The target, a DUF218 domain-containing protein from Enterococcaceae: MLTYADAINNLAKFCGKKDLESLTQTNLKEQFNIEQVDVLVLLGGSILSGGDCLTKAINNNIAKKYLIVGGYGHTSASLFENMEKEYPNSTKEINSEAELFAKYLELKYKLTADFLETKSTNCGNNITNLLELVRENNLEMESILLIQDATMQLRMDVTLRKYISSDVTIINYPAYEVEVTSSDNQLRYSSVIAGMWDTERYISLLMGEIPRLTDNLTGYGPKGKDFLVHIDIPENITASYEVLKEIFPDATRIANPDFA

The starting binder, a nanobody: QVQLVESGGGLAQAGGSLRLSCAASGRTSSIKVMAWFRQPPGKEREFVAAGITRSGKTYYADSVKGRFTISRDNAKNTVYLQMNSLKPEDTAVYYCAAQRLLFVGGPQLYDYWGQGTQVTVSS

The predicted pose of the binder on its target:
Amino acid sequence: MLTYADAINNLAKFCGKKDLESLTQTNLKEQFNIEQVDVLVLLGGSILSGGDCLTKAINNNIAKKYLIVGGYGHTSASLFENMEKEYPNSTKEINSEAELFAKYLELKYKLTADFLETKSTNCGNNITNLLELVRENNLEMESILLIQDATMQLRMDVTLRKYISSDVTIINYPAYEVEVTSSDNQLRYSSVIAGMWDTERYISLLMGEIPRLTDNLTGYGPKGKDFLVHIDIPENITASYEVLKEIFPDATRIANPDFA
Amino acid sequence: QVQLVESGGGLAQAGGSLRLSCAASGRTSSIKVMAWFRQPPGKEREFVAAGITRSGKTYYADSVKGRFTISRDNAKNTVYLQMNSLKPEDTAVYYCAAQRLLFVGGPQLYDYWGQGTQVTVSS
């Protein structure tokens, strides 16, 4: 019988697709036989630790070009609030997640990204606007590394695959990894991550992914809205989702066309 | 600069066949993908098929898979769309497109476009 913690961690591992052990040239060489990707992108919609993740990538010189993509979506208010707590008065003239992360890199690390995309409002146009930015700036993209909130990482991968050739190497690296444990009927994170979602919010985000990724009339796959390529949902993931639905019946998020 | 010229459109009966051609000229050496899009009456332009120049891989919209075939004659810098088992729903202006990156979907991602050729399928 699956525990609630096991079910949450199953969803987290599935949604938080990770193809690279660490953001180093050594691991890129070992796992993909390249020293750098052509494009590395931090996608908005994550907690501030996404900026720390991007910084590690820049400092380890694992990409030819570093991009930040993201406008304003349903998770942006939390990100802006956390930025203001760490750097008071830092977000006054900022209207996008990409600009926020760029400011975070500047203030905390004295680093800059190469390009920003600031108009995206959903998963689909995050990807198409990213690809337009690559094209408009004449960047090469035979390899790309995607960094997104761990709850959304897989969905970004399968959305991107709708638009590019399988000749392109896609490498997934979620902005964070965390496990949930159960003690005294309480769910807790196994480690501390600054600015992390509270556990109920994290579970809600994970559970919202499963209906979107399931290829049926209401999902985001080809049989439904056709926002992403078909994928099969493993039986253990379906089982984990059903266990959690009994306890968190209102946790699943209905897709909003403006923020899909 | 690259120029694309389509030909081979026209009228067909349902169940029939047509073959479209797209001749590329100019600075064609930088092109990595050649594709066909179509615009049905009153609808937005939609992806039909794409071919990757280097690898030869092909991609098809689900609505045409198994009925349409994209192919290329490298000597003539020409790409073809063989359209079999035509349906009235295939009625559209068909456009040839090309680009310098390994992108296959999204008309906004293509650098060069032809003028279009009309295909009309009657029942």

Numbering runs sequentially along each chain, not by an antibody scheme. All structures and binding outcomes here were computed rather than measured.

The site combined target helices, bearing L131, E132, V134, R135 and Y163, with loops bearing M141, E142 and I164 through V168. The binder's CDR3 laid hydrophobic side chains across this surface and formed backbone hydrogen bonds with target Y163 and S165. Its CDR2 met the polar stretch from S165 to D167. Each variant was made from, and compared with, the best design so far, called the current lead.

## Variant 1: position 106

Changing G to A at position 106, in CDR3, made little difference to predicted binding. Glycine had only grazed target Y163, whereas alanine rested against it. However, binder G105 lost its backbone hydrogen bond to Y163 and binder V104 left target S165, perhaps cancelling the gain. The starting design remained the current lead.

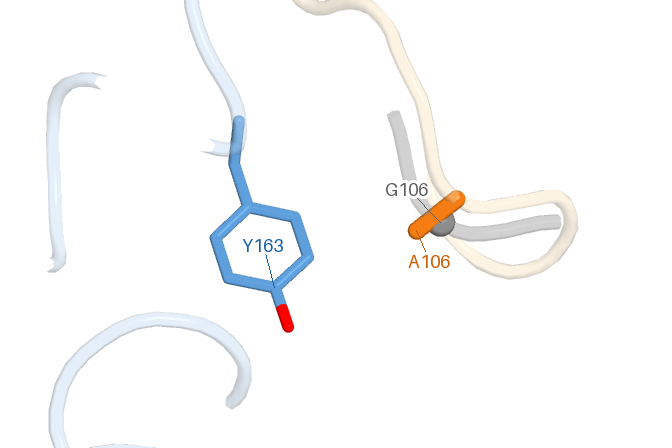
G to A at position 106 beside target Y163, with the old side chain gray, the new one orange and target residues blue. These views use one predicted model apiece and draw its polar contacts as dashes; the discussion ignores those that don't recur across predictions.

## Variant 2: position 109

For the binder carrying L to E at position 109, in CDR3, predicted association was strongly disfavored relative to the current lead. Leucine had lain against target L131 and E132. Glutamate traded this for a salt bridge with target R135, while binder I52 and Y59 lost contact with target S165. The charge pair apparently could not repay those losses, and leucine stayed.

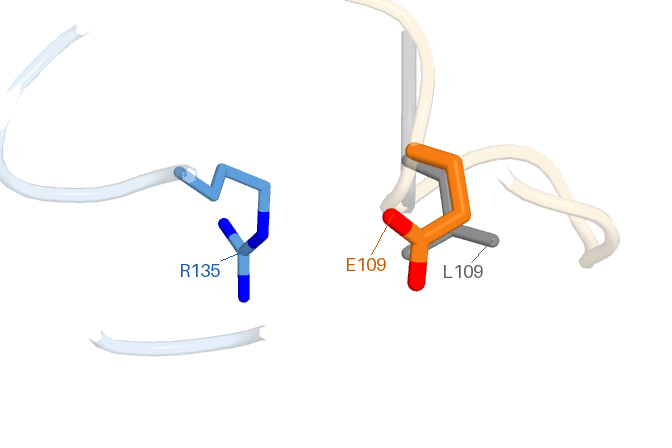
L to E at position 109 with target R135, the old binder overlaid on the new pose.

## Variant 3: position 57

Per the model, K to N at position 57, in CDR2, probably left recognition of the target intact. Lysine had hydrogen-bonded to target S166 and formed a salt bridge with D167. Asparagine offered only a hydrogen bond to D167, suggesting that a neutral polar contact could suffice. The change was not kept.

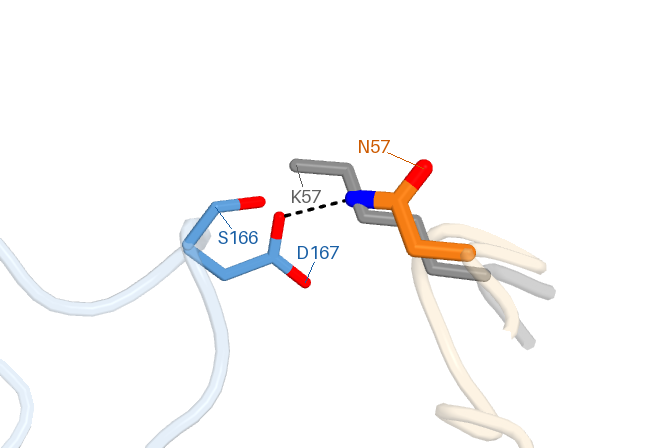
K to N at position 57, with target S166 and D167.

## Variant 4: position 106

Changing G to L at position 106 improved predicted binding. Where glycine had merely brushed target Y163, leucine settled against both Y163 and T128. Nearby, binder V104 shifted from target S165 to Y163, and binder Q108 gained a hydrogen bond to target E132. The binder's G105 backbone bond disappeared, as with alanine, but leucine's longer reach plausibly outweighed that cost. This became the current lead.

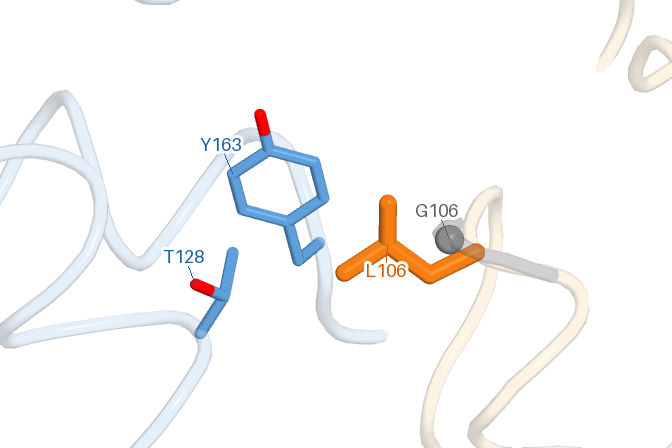
G to L at position 106, with target T128 and Y163.

## Variant 5: position 104

With V to I at position 104, in CDR3, modelled association was favored over the current lead. Both residues made a backbone hydrogen bond with target Y163 and leaned on I164, and isoleucine actually showed less packing against Y163. The contacts therefore did not explain the gain. The change was carried forward.

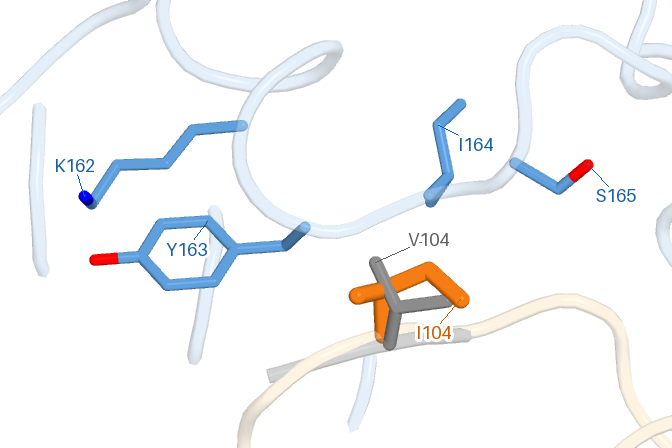
V to I at position 104, with target K162, Y163, I164 and S165.

## Variant 6: position 106

According to the model, L to W at position 106 probably impaired recognition severely. Tryptophan kept leucine's contacts with target T128 and Y163 and also reached E132, while binder Q108 lost its hydrogen bond and packing there. The bulky ring may have crowded out a useful neighbor. Leucine was retained.

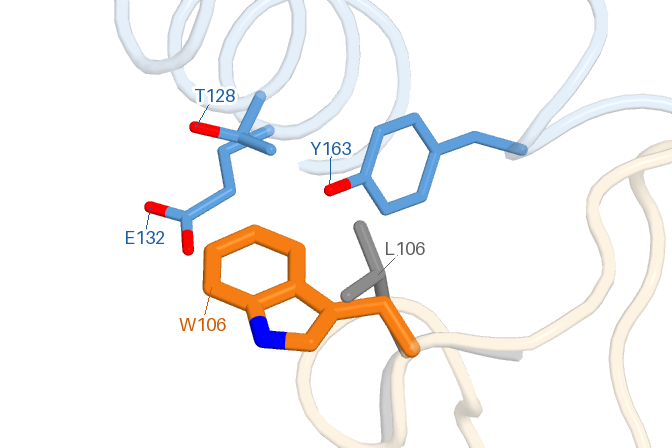
L to W at position 106, with target T128, E132 and Y163.

## Variant 7: position 105

Changing G to R at position 105, in CDR3, strengthened predicted binding. Glycine had no lasting target contact in the current lead. Arginine lay along target K162 and hydrogen-bonded to its backbone. Although both residues are positive, a long side chain can offer packing and reach a backbone carbonyl, which likely helped here. This became the current lead.

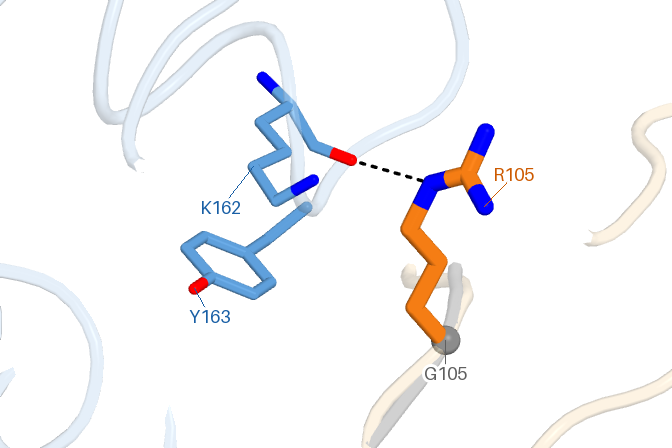
G to R at position 105, with target K162 and Y163.

## Variant 8: position 59

For the binder carrying Y to P at position 59, in CDR2, computed association was disfavored relative to the current lead. Tyrosine had rested on target S165 and hydrogen-bonded to it and to the S166 backbone. Proline made no persistent contact, presumably because it lacks both the reach and the hydroxyl. Tyrosine stayed.

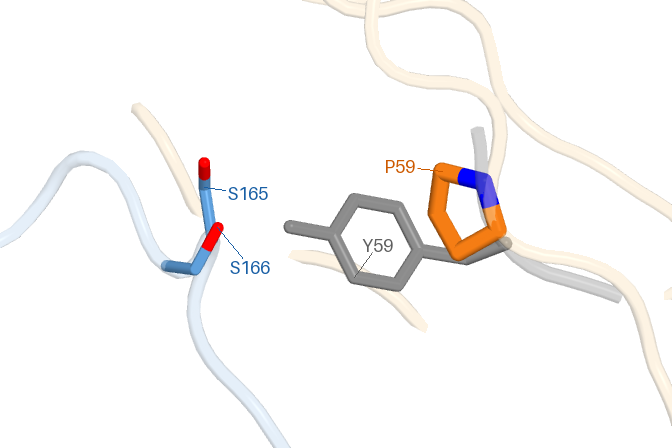
Y to P at position 59, with target S165 and S166.

## Variant 9: position 109

Per the model, L to E at position 109, now made in the updated lead, probably impaired recognition. Glutamate preserved leucine's packing against target L131 and R135 and bonded to the E132 backbone, but it brought its negative charge close to that of E132. Binder Q108 also lost its hold on E132. Both glutamate variants suggested that this spot suited a nonpolar residue, and leucine remained.

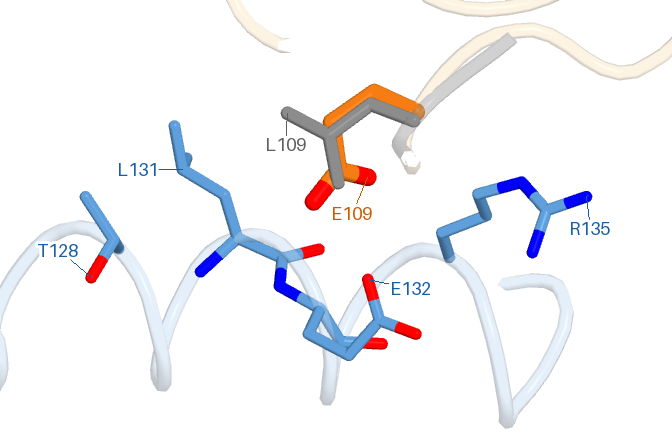
L to E at position 109, with target T128, L131, E132 and R135.

## Variant 10: position 110

Changing Y to M at position 110, in CDR3, hardly moved predicted binding. Tyrosine had skimmed target R135, and methionine hydrogen-bonded to it through its own backbone. Binder Q108 meanwhile lost its hydrogen bond to target E132, possibly an even trade. The current lead was unchanged.

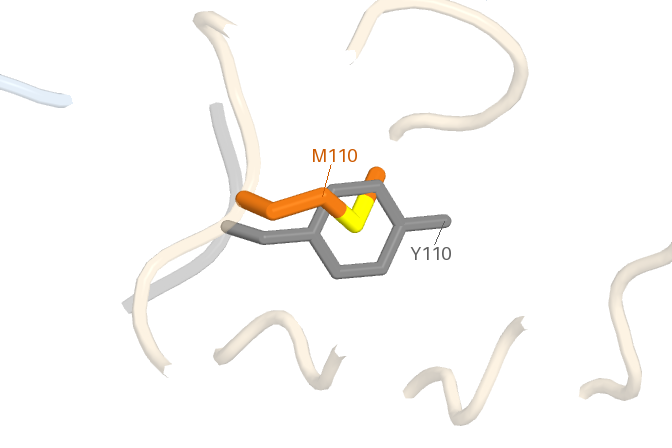
Y to M at position 110, with no target residue near enough to be drawn.

## Variant 11: position 52

With I to V at position 52, in CDR2, expected association was on par with the current lead. Isoleucine had sat against target S165, while the shorter valine only brushed S165 and D167. Binder I104 shifted its packing from target Y163 to S165, which may have compensated. Isoleucine was kept.

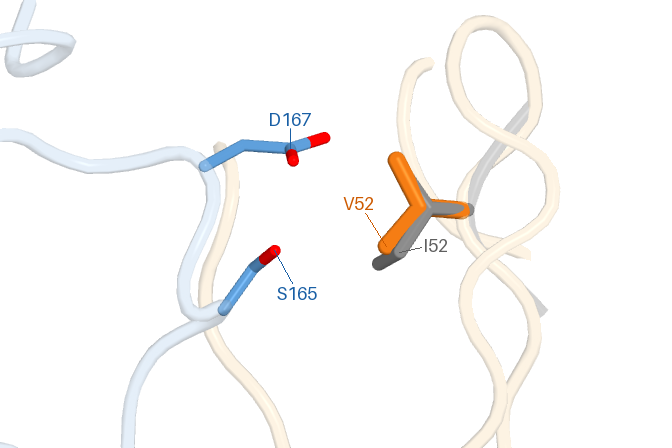
I to V at position 52, with target S165 and D167.

## Variant 12: position 55

In the model, S to M at position 55, in CDR2, probably weakened recognition. Serine had hydrogen-bonded to target D167, whereas methionine made only glancing contact. A carboxylate pairs well with a hydrogen bond donor, and methionine's side chain has none, a likely reason for the decline. Serine stayed.

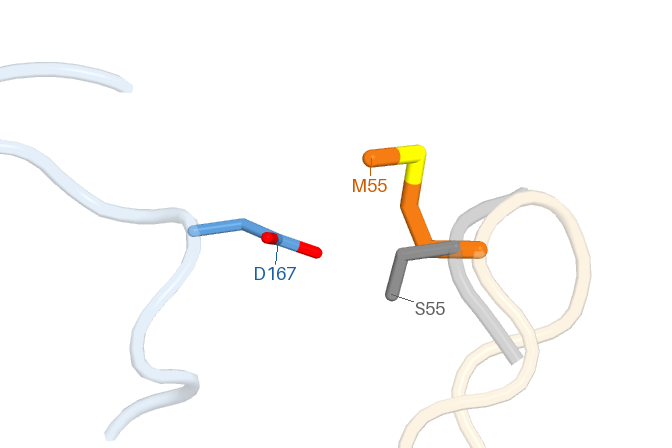
S to M at position 55, with target D167.

## Variant 13: position 101

Changing L to F at position 101, in CDR3, left predicted binding about the same. Leucine had leaned on target R135, and phenylalanine spread across V134, R135 and N138. The contacts did not reveal why this broader footprint brought no benefit. The change was not carried forward.

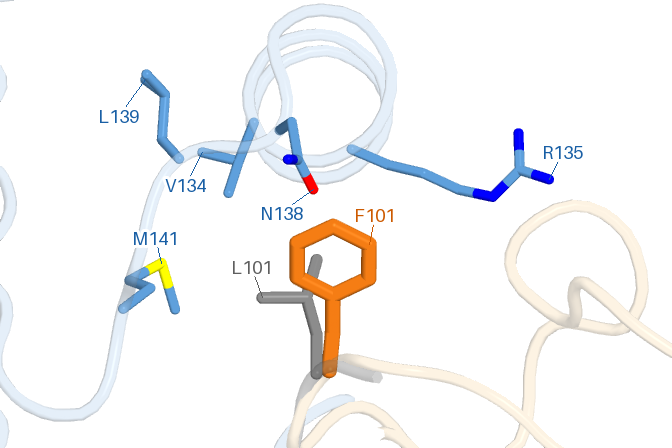
L to F at position 101, with target V134, R135, N138, L139 and M141.

## Variant 14: position 54

For the binder carrying R to N at position 54, in CDR2, modelled association was comparable to that of the current lead. Arginine's initial salt bridge with target E142 had already faded to a marginal contact. Asparagine had no stable partner, but there was probably little left to lose. Arginine remained.

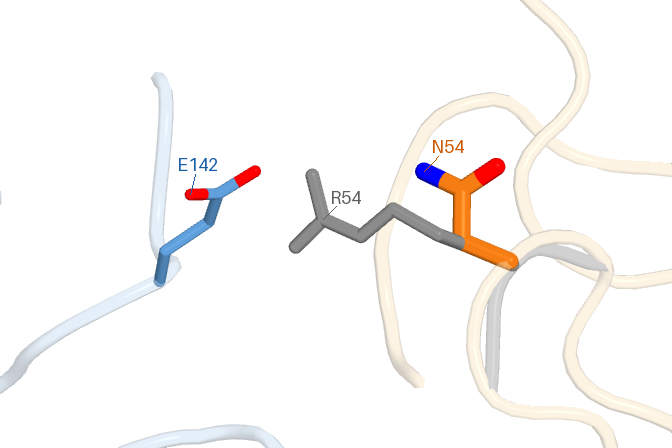
R to N at position 54, with target E142.

## Variant 15: position 105

Per the model, R to P at position 105 probably impaired recognition. Proline nestled against target Y163 but gave up arginine's packing and hydrogen bond at K162, and binder I104 shifted from target Y163 to S165. Proline cannot donate a hydrogen bond and restricts the backbone, either of which could have contributed. Arginine was retained.

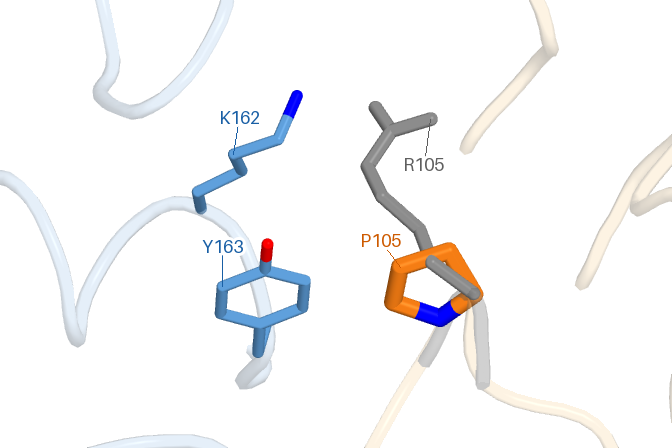
R to P at position 105, with target K162 and Y163.

## The resulting design

The best design combined G to L at position 106, V to I at position 104 and G to R at position 105. Its predicted binding was far better than that of the starting nanobody, and its interface was modelled with confidence.

Its sequence: QVQLVESGGGLAQAGGSLRLSCAASGRTSSIKVMAWFRQPPGKEREFVAAGITRSGKTYYADSVKGRFTISRDNAKNTVYLQMNSLKPEDTAVYYCAAQRLLFIRLPQLYDYWGQGTQVTVSS

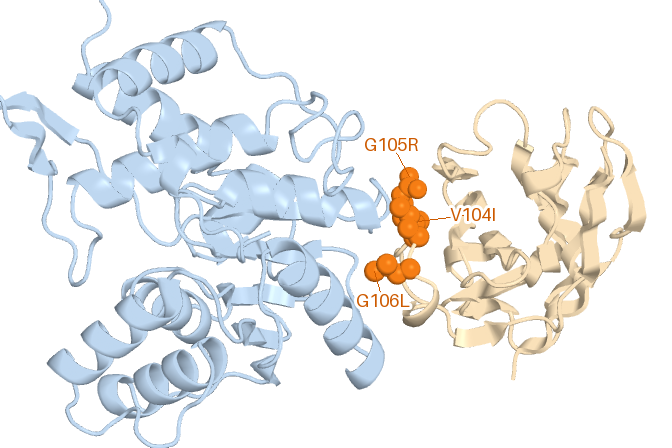
The whole final complex, with the target pale blue, the binder pale orange and side chains that differ from the start as orange spheres.

## What this target wants

The predictions favored a largely hydrophobic CDR3, anchored by backbone hydrogen bonds from binder L102 and I104 to target S165 and Y163. Between them, binder F103 lay against target L131, V134, M141 and I164, although neither it nor L102 was varied. Among the residues tried, the model preferred isoleucine at 104, arginine at 105 to reach target K162, a medium-sized leucine at 106 to span target T128 and Y163, and leucine at 109.

In CDR2, the predictions favored hydrogen bond donors facing target S165 through D167, particularly serine at 55 and tyrosine at 59. Binder positions 52, 54, 57, 101 and 110 each tolerated the replacement tried, without gain. The predictions argued against glutamate at 109, tryptophan's bulk at 106, and exchanging hydrogen-bonding side chains for methionine at 55 or proline at 59 or 105.